User: The site on this target, an MbtH domain protein from unclassified Hyphomicrobiales, is largely made of strands, with acidic and polar side chains set among hydrophobic ones. How can a nanobody satisfy the polar groups while covering the greasy ones?

Target: MSDLVQFLCKGDHPVEASSRHKTREALKERIADGHVQIKFTDTRGGTEIGVPVDRNRSDLRGIENDNGSAEIKLVGDLTLDYVPVTCFARIDLATLQGEGHLEVR

Starting nanobody: QVQLVESGGGSVQPGGSLRLSCVVSGYTYSINYMGWFRQVPGKGLEWVSGIRTRSGKTYYADSVKGRFTISQDNAKNTVYLQMNSLKPEDTAMYYCAASFGEGSYYYAYSYWGKGTQVTVSS

The two are predicted to dock like this:
């Protein structure tokens, strides 16, 4: 199994919601589009992945309902280095940074 | 909601040719790579070919190099796989997949089609 996948499956890793415009409004637009760029910043050069937003497993109320919540939780499935994985990321809405990890499916 | 729809599969005799199409619909902003994968009965998922959508640079697995050609038509949001000199070993379900976002790690594929069957037999 890929060393990168193994690394990102162990513990929590720093992430940021990566977009051309690092704003809350840009993140909201990407969520409406159905996928969000997540960058794991503790790998060489960073590892950016496009995460399709699984609305059934995600908690998006902090950004969609404008309810004062400080964060969102993103969950989505993708394939990384030929390994089917789920990405979990918690994103602070003030900084667009947080923690995340992968789980092999 | 990005959707990938493959077509062009079918049955063909050894030595024949097929052209697969993958039409991408929905939000396509910042798609970085498109790829073809196949699942051969009795084997796991195998990468076949890929294309960097902005540069047009193409990549091939050794098993198909010289026989298969990946190409794109960005005006139609479509990626093609021309398969020539087909062998029984090429029999598989073929899937297209998309990696999106500028700067994305290009082995990170976010969306997959449902597949199109290719059967090569006498």
């Amino acid at each position: 199994m890929s060393d990168l996948v193994q690394f990102l499956c162990k513990g929590d890793h720093p992430v940021e919601a990566s977009s051309r415009h690092k704003t809350r409004e840009a993140l909201k637009e990407r969520i409406a589009d159905g996928h969000v760029q997540i960058k794991f910043t503790d790998t060489r050069g960073g590892t950016e992945i496009g995460v399709p937003v699984d609305r059934n497993r995600s908690d998006l109320r902090g950004i969609e309902n404008d309810n004062g919540s400080a964060e969102i939780k993103l969950v989505g499935d993708l394939t990384l280095d030929y390994v089917p994985v789920t990405c979990f990321a918690r994103i602070d809405l003030a900084t667009l940074q947080g923690e995340g990890h992968l789980e092999v499916r | 909601q990005v959707q990938l729809v493959e077509s062009g599969g079918g049955s063909v005799q050894p030595g024949g040719s097929l052209r697969l199409s993958c039409v991408v619909s929905g939000y396509t902003y910042s798609i970085n790579y498109m790829g073809w994968f196949r699942q051969v009965p009795g084997k796991g998922l195998e990468w076949v070919s890929g294309i960097r959508t902005r540069s047009g640079k193409t990549y091939y697995a050794d098993s198909v190099k010289g026989r298969f050609t990946i190409s794109q038509d960005n005006a139609k949001n479509t990626v093609y796989l021309q398969m020539n000199s087909l062998k029984p070993e090429d029999t598989a379900m073929y899937y297209c997949a998309a990696s999106f976002g500028e700067g994305s790690y290009y082995y990170a594929y976010s969306y997959w089609g449902k597949g199109t069957q290719v059967t090569v037999s006498s």

Model: The starting design relies mostly on CDR3, whose backbone pairs with target Glu48, Thr79 and Asp81. Numbering is sequential along each chain, not by an antibody scheme. All structures and binding outcomes here are computed, not measured.

User: What is the verdict on the first step, Y27E, F100A and S110W?

Model: Very unfavourable: predicted binding falls sharply. Binder Tyr27 and Phe100 originally rest against target His35, while binder Ser110 hydrogen-bonds to the backbone of target Gly50. The variant cannot be placed reliably, but removing both rings and crowding the serine's position could each hurt.

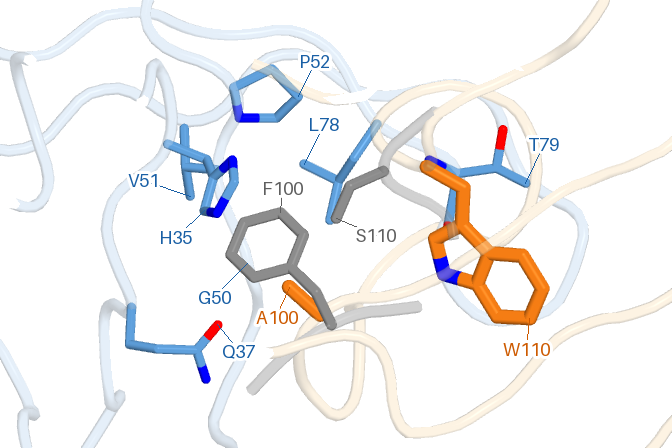
S110W and F100A are overlaid on the earlier pose near target His35, Gly50 and Pro52, with old side chains gray, new ones orange and target residues blue. These views use one predicted model apiece and draw its polar contacts as dashes; the text counts only contacts that most of the models share.

User: Explain what Y27M, Y105L and Y107F do to binding.

Model: They greatly impair predicted binding. In the starting design, Tyr105 lies against target Leu4, Thr47 and Leu80 and hydrogen-bonds to Asp81, a bond leucine's side chain cannot make. With three tyrosines replaced and no dependable pose, the cause stays open.

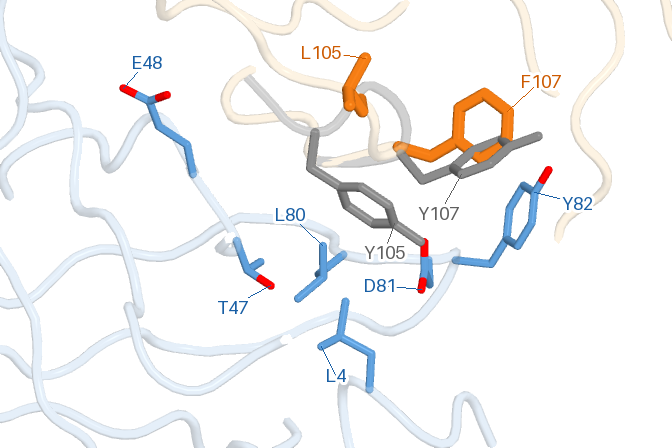
Y105L and Y107F are shown with target Leu4, Thr47, Asp81 and Tyr82.

User: Does the M34I, Y106R and Y109L variant enhance binding?

Model: Yes, predicted binding rises greatly, making this the incumbent, the design that later steps build on. Binder Arg106 grazes target Tyr82, binder Leu109 keeps the backbone bond to target Thr79, and binder Ile34 makes no lasting contact. Elsewhere, binder Ser104 switches its hydrogen bond from target Gln37 to the Glu48 backbone, while binder Trp47 loses target Tyr82 and binder Glu102 loses its salt bridge to target Arg20. These shifts do not readily explain the gain.

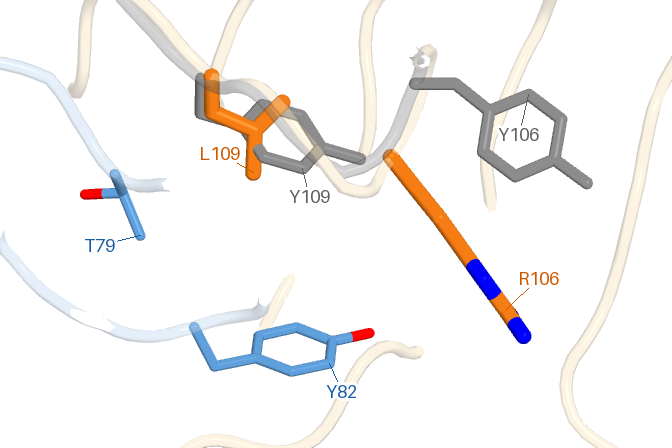
Y109L and Y106R are shown with target Thr79 and Tyr82.

User: Do S30L, F100H and R106F give the target a stronger partner than the incumbent?

Model: No, a far weaker one is predicted, with no trustworthy pose. The incumbent's Phe100 leans on target His35, and the more polar histidine may suit that spot poorly, though binder Ser30 and Arg106, both in light contact, change too.

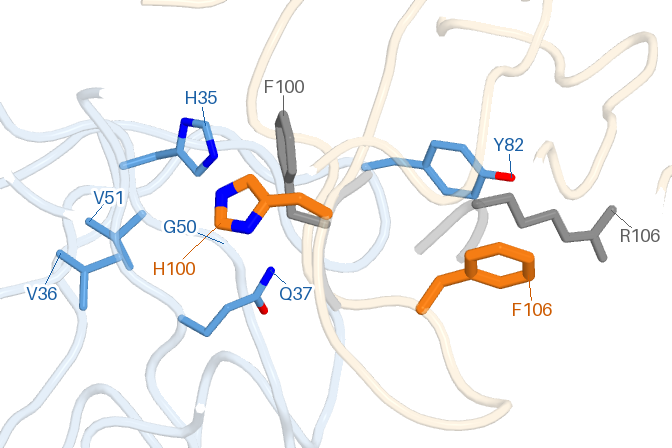
R106F and F100H are overlaid on the earlier pose near target His35, Gln37 and Tyr82.

User: Judge A108L with S110R: does binding drop?

Model: Yes, modelled binding drops steeply. Binder Ala108 sits close to target Ile49 and Leu80, and binder Ser110 against target Gly50 and Pro52. Larger side chains may not fit there, although the new arrangement is uncertain.

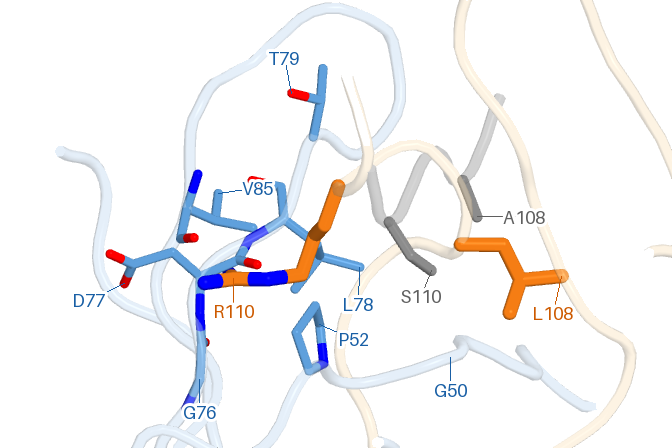
A108L and S110R are overlaid on the earlier pose near target Gly50, Pro52 and Thr79.

User: Is complex formation favoured or disfavoured by Y105H, Y107D and L109Y?

Model: Disfavoured, in the prediction. Binder His105 gains packing against target Leu4, Thr47 and Leu80 and a backbone bond to Glu48, but binder Ser104 loses its own bond there. Binder Asp107 also brings negative charge beside target Asp81, and that repulsion may outweigh the gains.

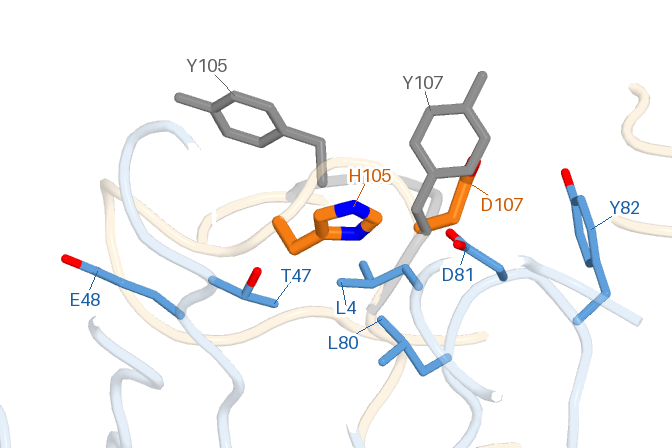
Y107D and Y105H are shown with target Leu4, Glu48 and Asp81.

User: What verdict would you give Y107V with L109M?

Model: Unfavourable; predicted binding goes down. Both positions keep their backbone bonds, to target Asp81 and Thr79 respectively, and the valine adds packing against Asp81, so the contacts leave the decline unexplained.

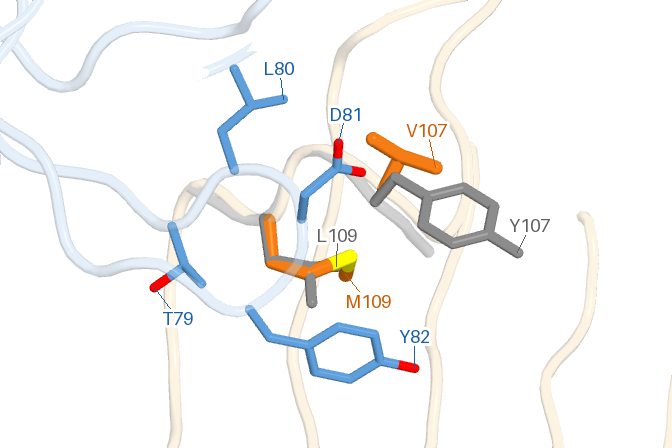
Y107V and L109M are shown with target Thr79, Asp81 and Tyr82.

User: What do Y27R, A108L and Y111S do to binding?

Model: They severely impair computed binding and leave the pose unresolved. The incumbent's Tyr111 hydrogen-bonds to target His35 and the Gly34 backbone while covering Pro52, and serine is probably too short to do the same. Enlarging binder Ala108 or removing binder Tyr27 from target Asp33 may also contribute.

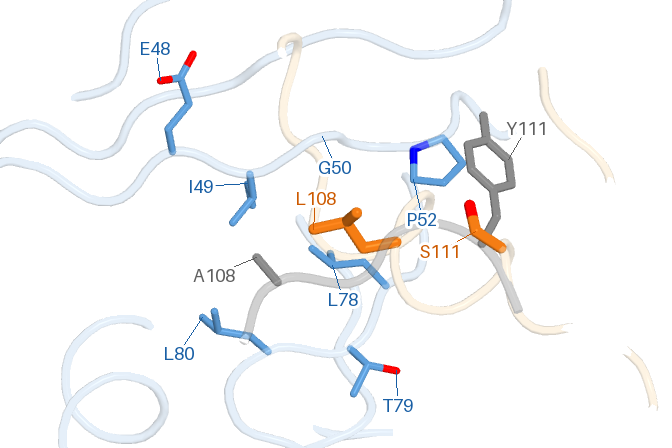
A108L and Y111S are overlaid on the earlier pose near target Ile49, Pro52 and Leu80.

User: Does F100L with Y107R enhance binding?

Model: Yes, it enhances predicted binding, and both substitutions enter the incumbent. Binder Leu100 keeps the contacts with target His35 and Gln37 and also reaches Gly50. Binder Arg107 retains the backbone bond to target Asp81 and now lies against that residue. Opposite charges plausibly help, though neither substitution is tested alone.

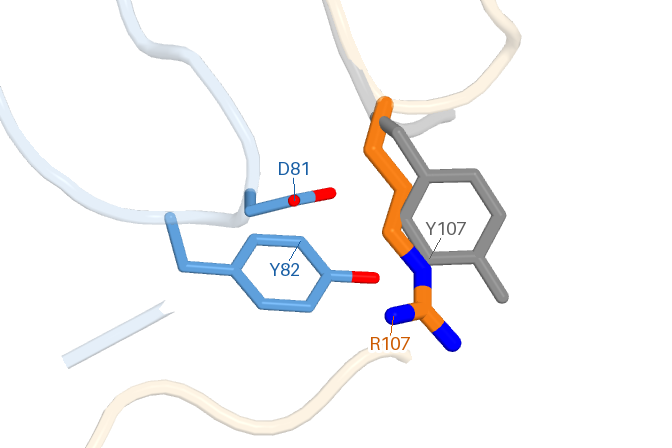
Y107R is shown with target Asp81 and Tyr82.

User: Do A108N, L109F and Y111W make a stronger partner?

Model: No, a much weaker one is expected. Binder Ala108 nestles against target Ile49, and binder Tyr111 bonds to target His35. All three side chains grow and the tyrosine hydroxyl disappears, which may spoil the fit, but no reliable pose confirms it.

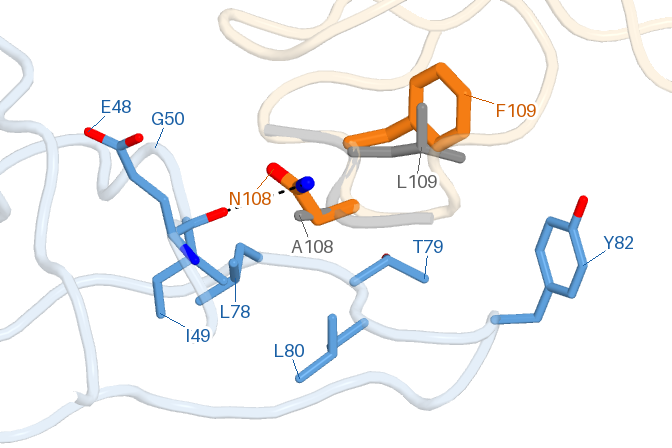
A108N and L109F are shown with target Ile49, Thr79 and Tyr82.

User: Judge Y105H, R107Y and L109P: does binding drop?

Model: Yes, predicted binding plunges, and the placement is unclear. Proline lacks an amide hydrogen, so it could break the backbone pairing of binder position 109 with target Thr79. The positive charge beside target Asp81 goes too.

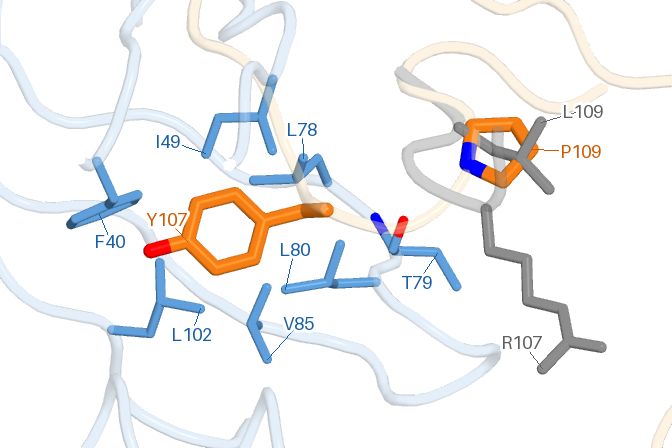
R107Y and L109P are overlaid on the earlier pose near target Leu78, Thr79 and Leu80.

User: Do Y105R, R107Y and L109Y favour or disfavour the complex?

Model: They strongly disfavour it in the model. Binder Tyr107 only brushes target Asp81, losing the backbone bond, while binder Tyr109 stays paired with target Thr79. Binder Arg105 merely skims target Tyr82 and apparently cannot stand in for the arginine removed.

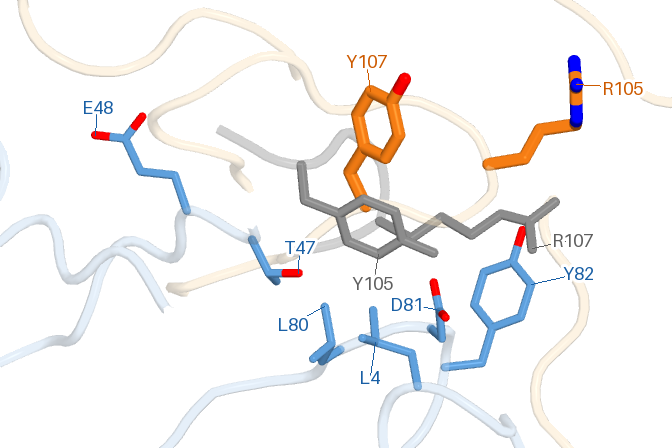
R107Y and Y105R are shown with target Leu80, Asp81 and Tyr82.

User: What is the verdict on S104P, Y105H and L109Y?

Model: Neutral; predicted binding is about flat, and the incumbent stays. Binder position 104 gives up only a faint contact with target Glu48, position 105 remains unengaged, and position 109 keeps its backbone bond to target Thr79.

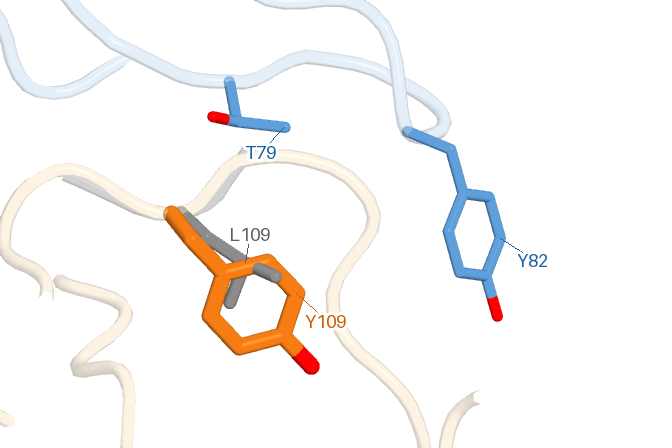
L109Y is shown with target Thr79 and Tyr82.

User: Explain the effect of L100F, Y105F and S110I.

Model: They badly impair modelled binding, leaving no credible pose. Isoleucine puts a branched hydrocarbon where binder Ser110 bonds to the backbone of target Gly50. Every replacement of this serine accompanies a large loss, though always alongside other substitutions.

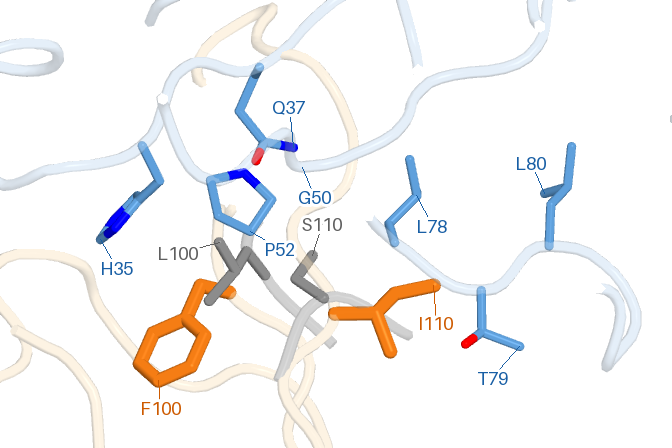
S110I and L100F are overlaid on the earlier pose near target His35, Gly50 and Pro52.

User: Does G103A with L109N enhance binding?

Model: No, it greatly reduces predicted binding. Binder Ala103 just reaches target Glu48 and binder Asn109 keeps the bond to target Thr79, so contacts explain little. The loop may need glycine's flexibility, or a less polar side chain at 109.

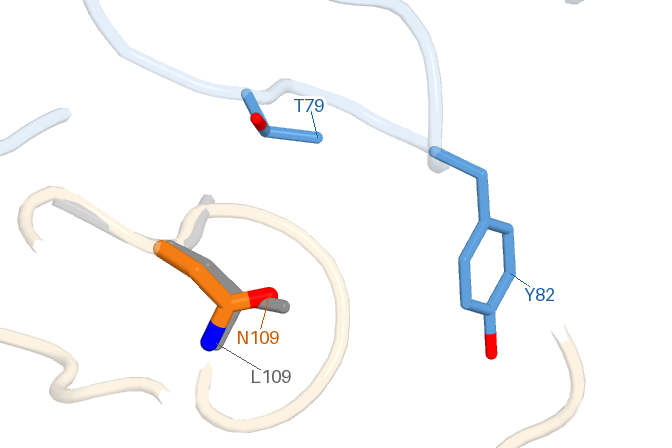
L109N is shown with target Thr79 and Tyr82.

User: Do L100F, R107Y and L109Y yield a stronger partner than the incumbent?

Model: No, a far weaker one by prediction. These starting residues keep the backbone bonds to target Asp81 and Thr79, but binder Phe100 lacks leucine's contacts with target Gly50 and Gln37. Losing the charge at binder position 107 may add to the cost.

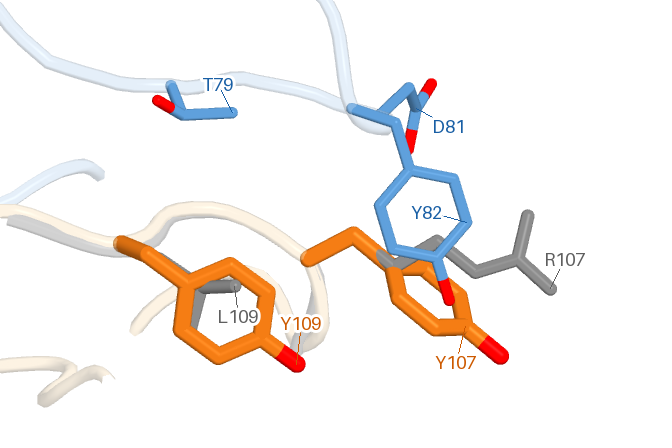
R107Y and L109Y are shown with target Thr79, Asp81 and Tyr82.

User: Judge I34M, G101S and L109M: does binding drop?

Model: No, predicted binding climbs, and all three are carried forward. Where binder Gly101 only grazes target Gln37, serine hydrogen-bonds to the backbone of target Glu48. Binder Met109 stays paired with target Thr79, binder Met34 has no stable contact, and binder Gln1 settles against target Gly34. The serine's bond is a plausible contributor, though not isolated.

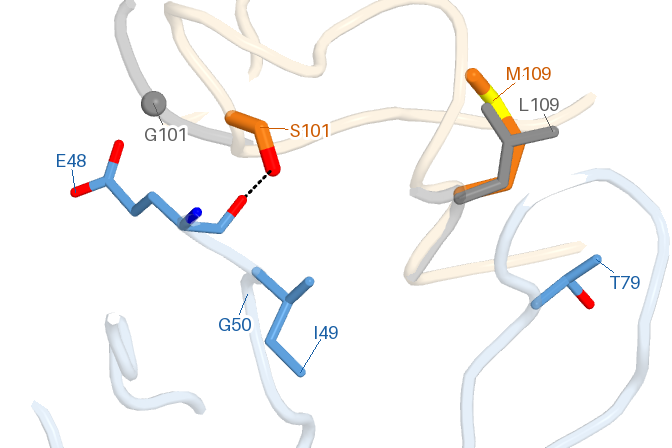
G101S and L109M are shown near target Glu48 and Thr79, with the old binder overlaid on the new pose.

User: Is complex formation favoured or disfavoured by L100Q with S101R?

Model: Heavily disfavoured in the prediction, with the pose in doubt. Glutamine puts a polar group where binder Leu100 meets target His35 and Gly50, and arginine may be too long to reproduce the serine's bond to target Glu48.

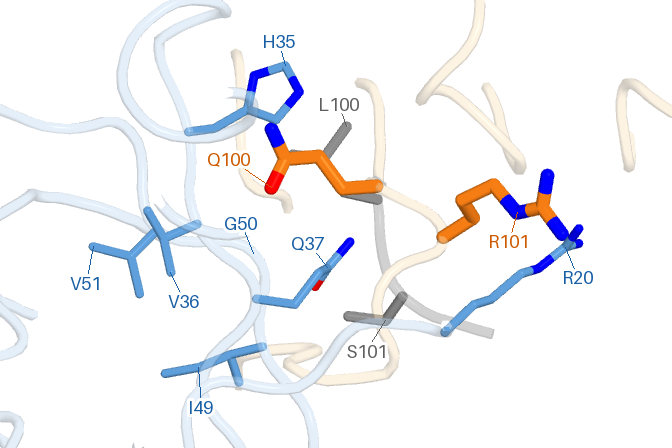
L100Q and S101R are overlaid on the earlier pose near target Arg20, His35 and Gln37.

User: Which design is best overall, and what does this target want?

Model: The best carries F100L, G101S, Y106R, Y107R and Y109M. It is predicted to bind far better than the start, with a confidently modelled interface.

Final nanobody: QVQLVESGGGSVQPGGSLRLSCVVSGYTYSINYMGWFRQVPGKGLEWVSGIRTRSGKTYYADSVKGRFTISQDNAKNTVYLQMNSLKPEDTAMYYCAASLSEGSYRRAMSYWGKGTQVTVSS

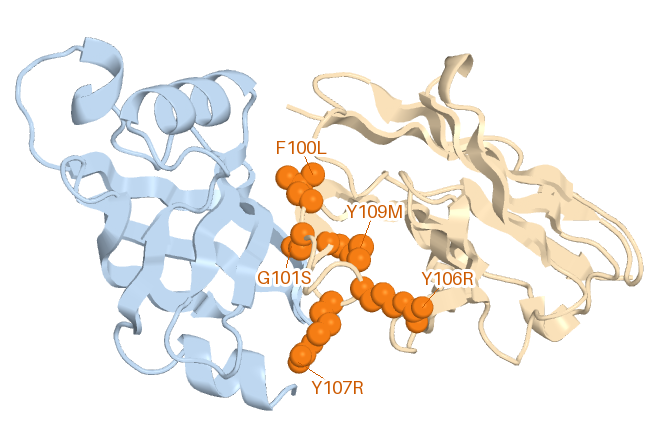
The final complex shows the target in pale blue and the binder in pale orange, with side chains that differ from the start as orange spheres.

The predictions favour a CDR3 whose backbone pairs with target Asp81 and Thr79 through positions 107 and 109. Arginine suits 107, forming a salt bridge with Asp81 in the final model, while 109 can accommodate methionine, leucine or tyrosine. They also favour leucine at binder position 100 against target His35 and Gly50, a small alanine at 108 against target Ile49, and serines at 101 and 110 that bond to the target backbone. Around these, binder Tyr111 engages target His35 and Pro52, binder Trp112 holds target Thr79, and binder Phe37 and Leu45 cover target Tyr82.

The predictions argue against bulk at binder positions 108 and 110, negative charge at 107, proline or asparagine at 109, polar residues at 100, and replacing Tyr111. Because every step combines substitutions, each of these preferences remains an inference.